User: The target is a DUF4890 domain-containing protein from Bacteroidota.

Target sequence: MRKKILLLTAFSFVFSNMSFAQNFERVVRQQKASINSIYKKKRIAQREYYKLMDEQHVIGNTIKKYKRDGYFSPEEKNKIAAKQRRAADRIRRYQRNRERY

Starting minibinder: SEEEIIELKYVADDLQIAIDRVENLIDDSDGKNRPELQEVKRLLKEALAITRRAIARAEREAAAQ

Expert: Every structure and binding outcome here is predicted, and none is measured.

User: Can you tell me whether Glu3 to Trp with Tyr10 to Asn improves or worsens binding?

Expert: It greatly worsens predicted binding. Tyr10, on the binder's first helix, lies against target Arg47, Glu48, Lys51 and Tyr94 and hydrogen-bonds to Glu48. The small Asn only grazes target Arg93 and Tyr94, and binder Glu7 loses its salt bridge to Arg47. Position 3 makes no lasting contact, so losing the ring is the likelier cause.

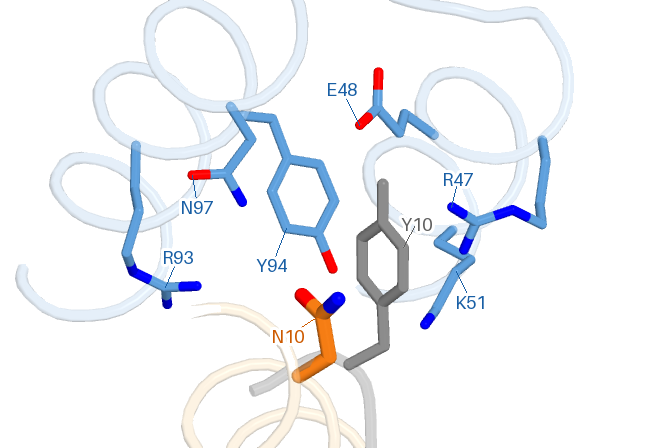
Tyr10 to Asn near target Arg47, Glu48, Lys51 and Tyr94, with the old side chain gray, the new orange and target residues blue. Dashes in these pictures mark polar contacts in a single prediction; the text follows the consensus of the predictions, so the two can differ.

User: Would Lys9 to Gln strengthen the binder's grip?

Expert: No, predicted binding stays roughly level. Lys9 only brushes target Arg93, and Gln brushes Arg93 and Asn97, so little seems at stake. The starting design remains the incumbent.

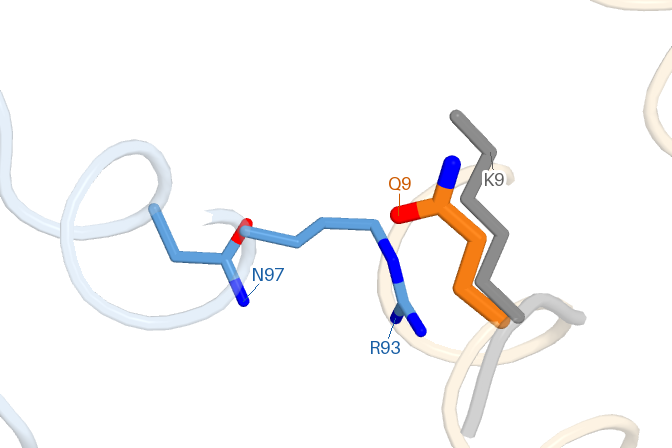
Lys9 to Gln near target Arg93 and Asn97.

User: Do Glu2 to Asp and Asp20 to Glu make a better binder?

Expert: No, a far worse one in prediction, with no reliable placement. Glu2 has no stable contact, whereas Asp20 forms salt bridges with target Lys83 and Arg86. Glu keeps the charge, but its extra length may not fit.

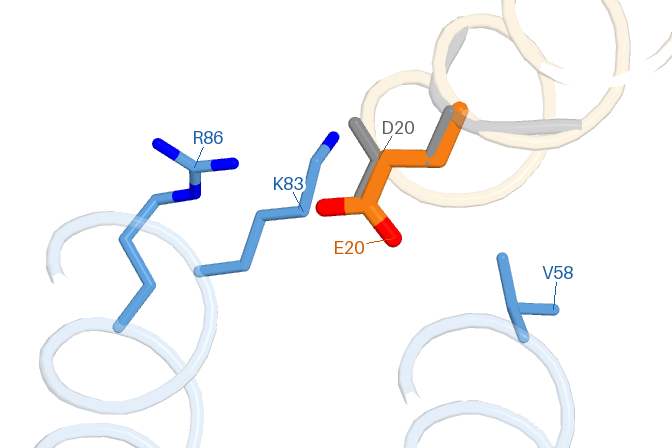
Asp20 to Glu, overlaid on the incumbent's pose, near target Lys83 and Arg86.

User: Does Tyr10 to Phe improve or worsen binding?

Expert: It worsens predicted binding sharply, leaving the binder's position uncertain. Phe lacks only the hydroxyl, which suggests that a purely nonpolar ring suits the charged surroundings of target Glu48 poorly.

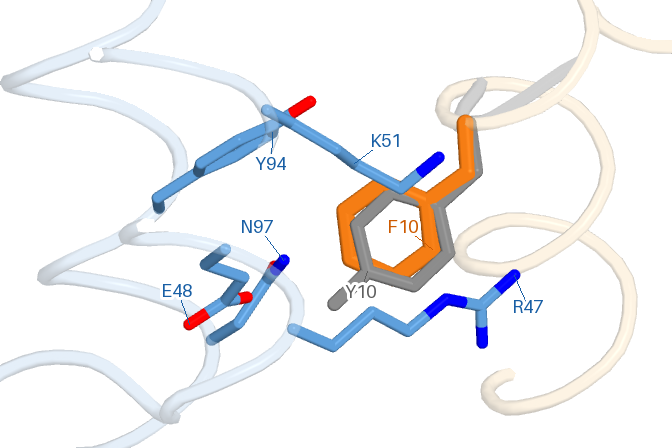
Tyr10 to Phe, overlaid on the incumbent's pose, near target Glu48 and Tyr94.

User: Would Tyr10 to Val strengthen the grip?

Expert: No, the modelled grip is much weaker. Val scarcely reaches target Lys51 and Tyr94, and seems too short to cover the tyrosine's patch. Binder Glu7 also loses target Arg47, and binder Arg21 loses target Val58.

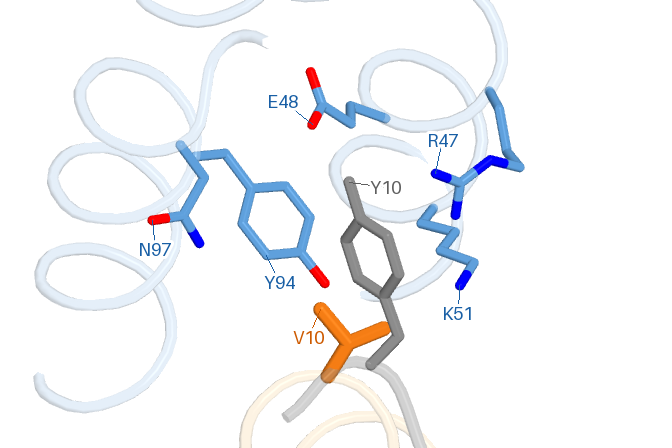
Tyr10 to Val near target Lys51 and Tyr94.

User: Do Glu3 to Gly and Gln16 to Arg make a better binder?

Expert: No, it is predicted to be no different. Position 3 stays clear of the target. Arg16 rests against target Arg86 as Gln did, and the neighboring positive charges appear tolerated.

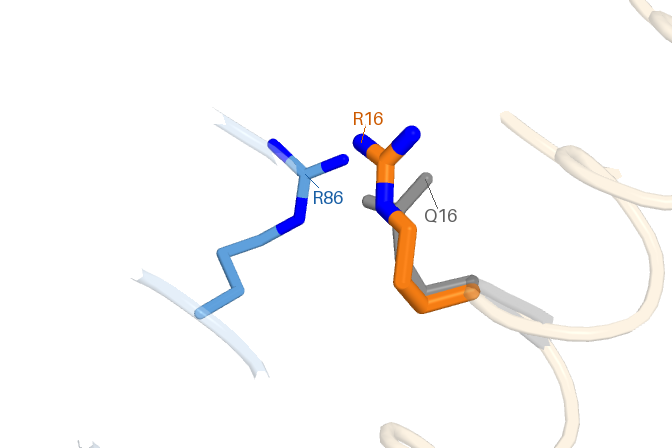
Gln16 to Arg beside target Arg86.

User: Can you tell me whether Asp14 to Arg with Asp27 to Arg improves or worsens binding?

Expert: Computed binding worsens greatly, and no dependable complex emerges. Asp14 pairs with target Lys51, and Asp27 touches target Lys65. Both mutations would set positive charge beside a lysine, so either could be responsible.

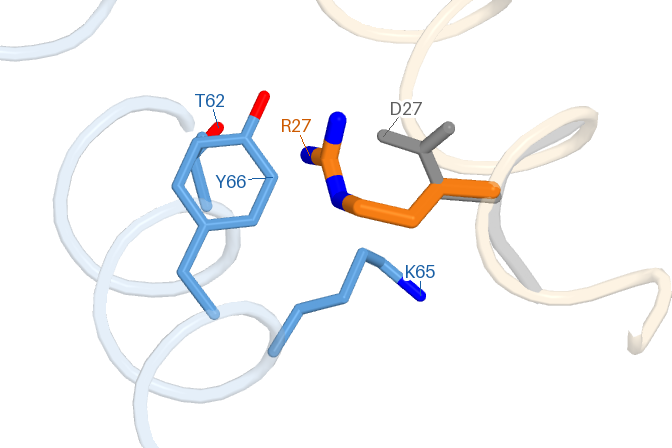
Asp27 to Arg, overlaid on the incumbent's pose, near target Lys65.

User: Would Lys9 to His with Tyr10 to Gln strengthen the grip?

Expert: No, it weakens the predicted grip. His9 settles against target Arg93. Gln10 hydrogen-bonds to target Lys51 and touches Tyr94 but gives up Arg47 and Glu48, so it probably replaces only part of the ring's surface.

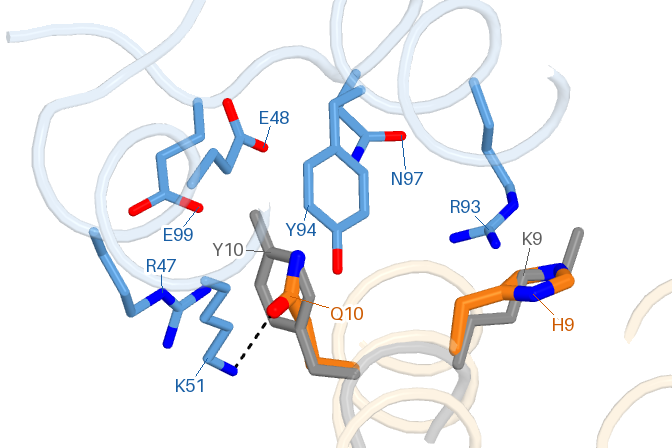
Tyr10 to Gln and Lys9 to His near target Lys51, Arg93 and Tyr94.

User: Do Glu2 to Gln and Asp20 to Leu make a better binder?

Expert: No, a much worse one by prediction. Position 2 stays out of contact. Leu20 touches target Val58 and Lys83 but cannot keep the salt bridges to Lys83 and Arg86, plausibly the main cost.

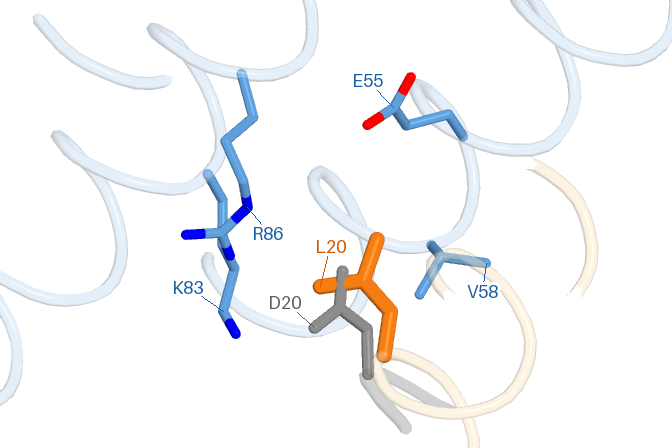
Asp20 to Leu near target Val58, Lys83 and Arg86.

User: Is binding improved or worsened by Asp14 to Pro with Asn24 to Val?

Expert: Greatly worsened in the prediction, which cannot place the binder reliably. Proline removes the salt bridge to target Lys51 and tends to disrupt helices. Val's side chain cannot reproduce Asn24's hydrogen bonds to target Thr62 and the Val58 backbone. Either loss could matter.

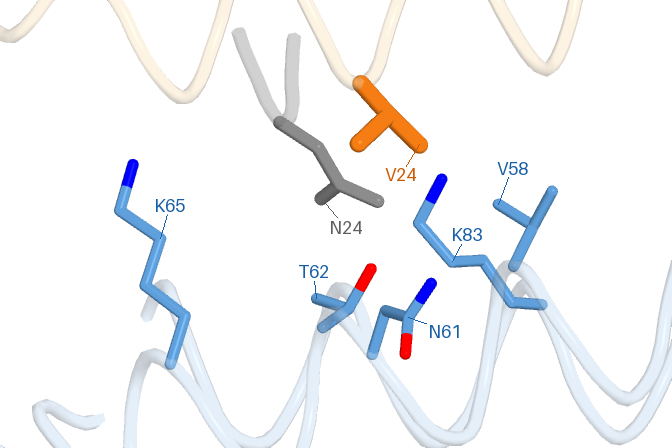
Asn24 to Val near target Val58, Thr62 and Lys65.

User: Would Asp14 to Ser strengthen the grip?

Expert: Yes, it strengthens predicted binding, and this variant becomes the incumbent. The salt bridge to target Lys51 becomes a hydrogen bond, and binder Ile17 now reaches that lysine too. The smaller polar side chain may allow a closer fit, even though binder Asp20 now lies near the like-charged target Glu55.

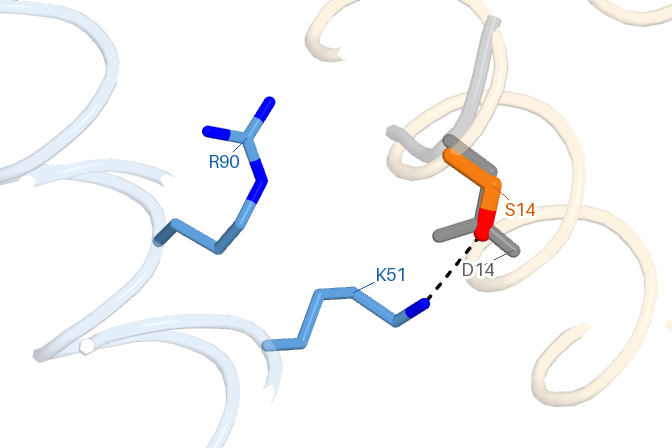
Asp14 to Ser near target Lys51 and Arg90.

User: Does Asn24 to Tyr make a better binder?

Expert: No, a worse one in prediction. Tyr lies against target Asn61, Thr62 and Lys65 and forms a backbone hydrogen bond with Lys65, but loses the hydrogen bonds to Val58 and Thr62. Binder Asp27 gains target Tyr66 and Lys79, while binder Asp28 loses its salt bridge to Lys65. The new contacts apparently do not repay those losses.

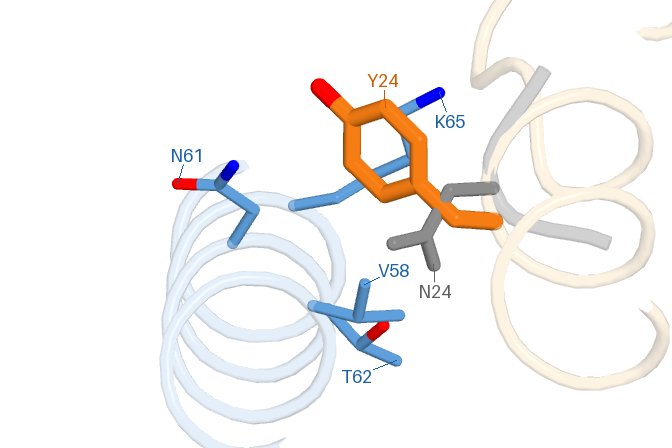
Asn24 to Tyr near target Val58, Asn61, Thr62 and Lys65.

User: Can you tell me whether Ile17 to Phe improves or worsens binding?

Expert: It severely worsens predicted binding, with no trustworthy arrangement. Ile17 nestles against target Lys51 and Glu55 in the middle of the interface, where a rigid ring may be too bulky.

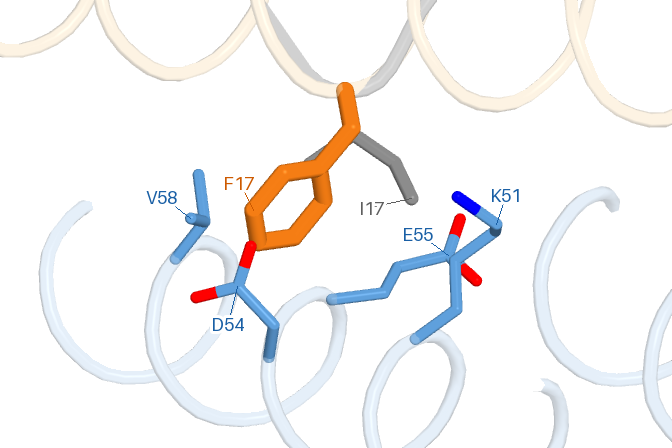
Ile17 to Phe, overlaid on the incumbent's pose, near target Lys51 and Glu55.

User: Would Tyr10 to Trp with Pro35 to Ala strengthen the grip?

Expert: Yes, predicted binding strengthens, and this variant is the new incumbent. Trp keeps contact with target Arg47, Glu48 and Tyr94 and adds Lys51, though the hydrogen bond to Glu48 disappears. That bond thus looks dispensable with a broader ring that, unlike Phe, retains a polar group. Ala35, on the binder's second helix, is away from the target but could steady the fold, so neither mutation can take sole credit.

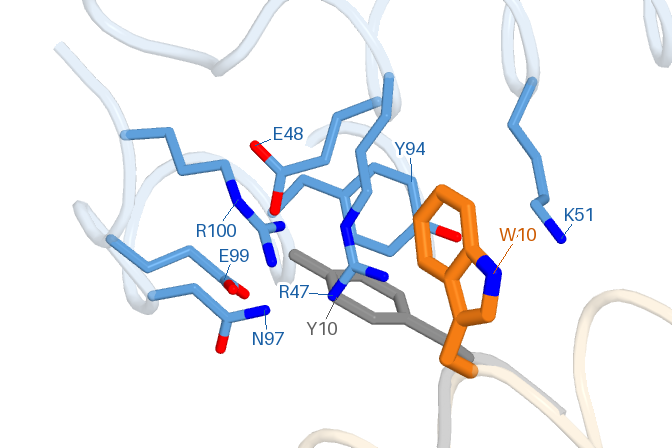
Tyr10 to Trp near target Arg47, Glu48, Lys51 and Tyr94.

User: Do Glu2 to Lys and Ala18 to Ser make a better binder?

Expert: No, predicted binding is about the same, and the incumbent stays. Lys2 only skims target Arg100, and position 18 has no lasting contact before or after.

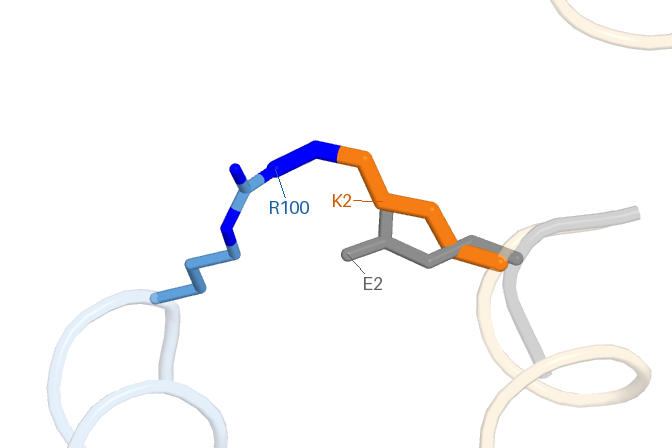
Glu2 to Lys near target Arg100.

User: Does Asp20 to Glu with Asp28 to Asn improve or worsen binding?

Expert: It worsens computed binding greatly, leaving the docking uncertain. Neutral Asn cannot keep Asp28's salt bridges to target Lys65 and Arg68. Glu20 again accompanies a large drop, perhaps reaching awkwardly between target Lys83, Arg86 and the acidic Glu55, but it is never tested alone.

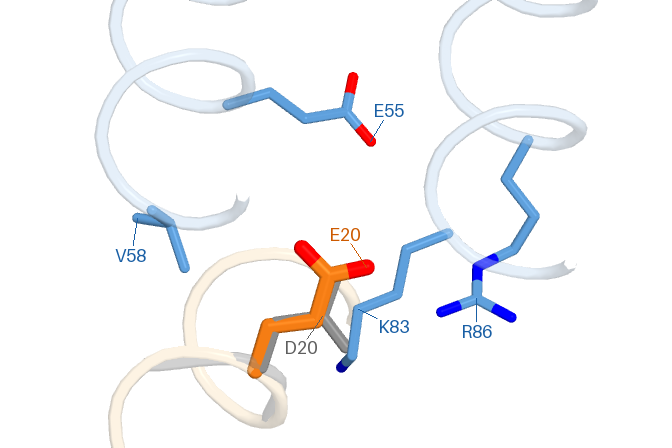
Asp20 to Glu, overlaid on the incumbent's pose, near target Glu55, Lys83 and Arg86.

User: Would Asn24 to Thr with Asp28 to Gly strengthen the grip?

Expert: No, the predicted grip is far weaker, with no credible placement. Thr may be too short for Asn24's hydrogen bonds to target Val58 and Thr62. Gly removes the charge facing target Lys65 and Arg68 and may loosen the helix.

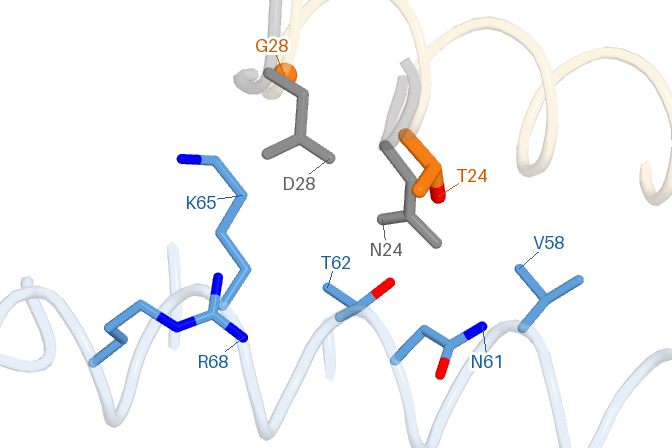
Asn24 to Thr and Asp28 to Gly near target Val58, Thr62, Lys65 and Arg68.

User: Do Ile17 to Val and Arg21 to His make a better binder?

Expert: No, a far worse one by prediction. The shorter Val keeps target Glu55 but loses Lys51. His still touches target Val58 but trades the salt bridge to Asp54 for a hydrogen bond. Both changes may loosen the center of the interface.

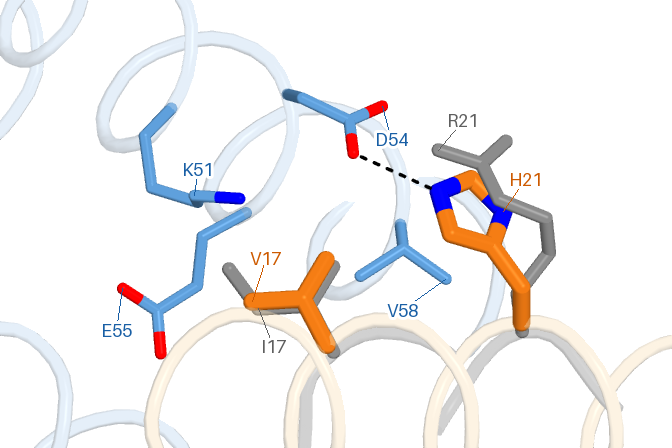
Ile17 to Val and Arg21 to His near target Lys51, Asp54, Glu55 and Val58.

User: Which design is best overall, and what does this target want?

Expert: The best carries Tyr10 to Trp, Asp14 to Ser and Pro35 to Ala. Its interface is confidently modelled, and it is predicted to bind far better than the starting design.

Final sequence: SEEEIIELKWVADSLQIAIDRVENLIDDSDGKNRAELQEVKRLLKEALAITRRAIARAEREAAAQ

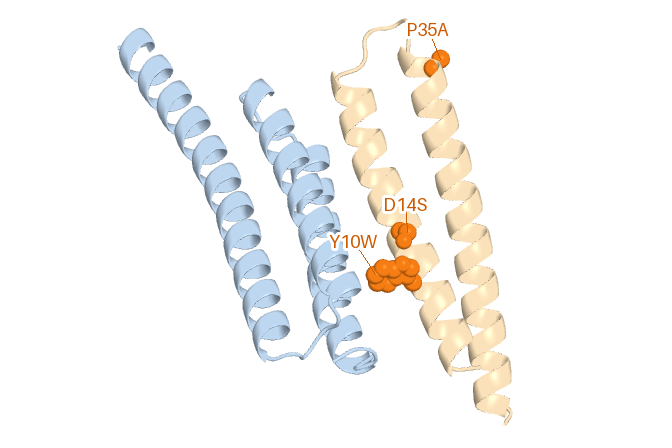
The final complex, with the target pale blue, the binder pale orange and the mutated side chains as orange spheres.

The predictions favor a binder whose first helix carries the interface. Position 10 wants a large aromatic with a polar group, Trp or Tyr, against target Arg47, Glu48, Lys51 and Tyr94. Small, polar Ser14 and medium-sized, nonpolar Ile17 suit target Lys51, while Asn24 hydrogen-bonds to target Val58 and Thr62.

On this largely basic surface, the predictions also favor keeping binder Asp20 by target Lys83 and Arg86, Asp28 by Lys65 and Arg68, and Arg21 opposite the acidic Asp54, though evidence for these comes from paired mutations. Binder Glu7, Asp13 and Glu23 form salt bridges with target Arg47, Arg90 and Arg93, and Lys83 respectively, but are untested.

Binder positions 2, 3, 9, 16 and 18 tolerate some change. The predictions argue against Phe or smaller residues at 10, a ring at 17 or 24, and, less certainly, lengthening Asp20 or removing the negative charge at 20 or 28.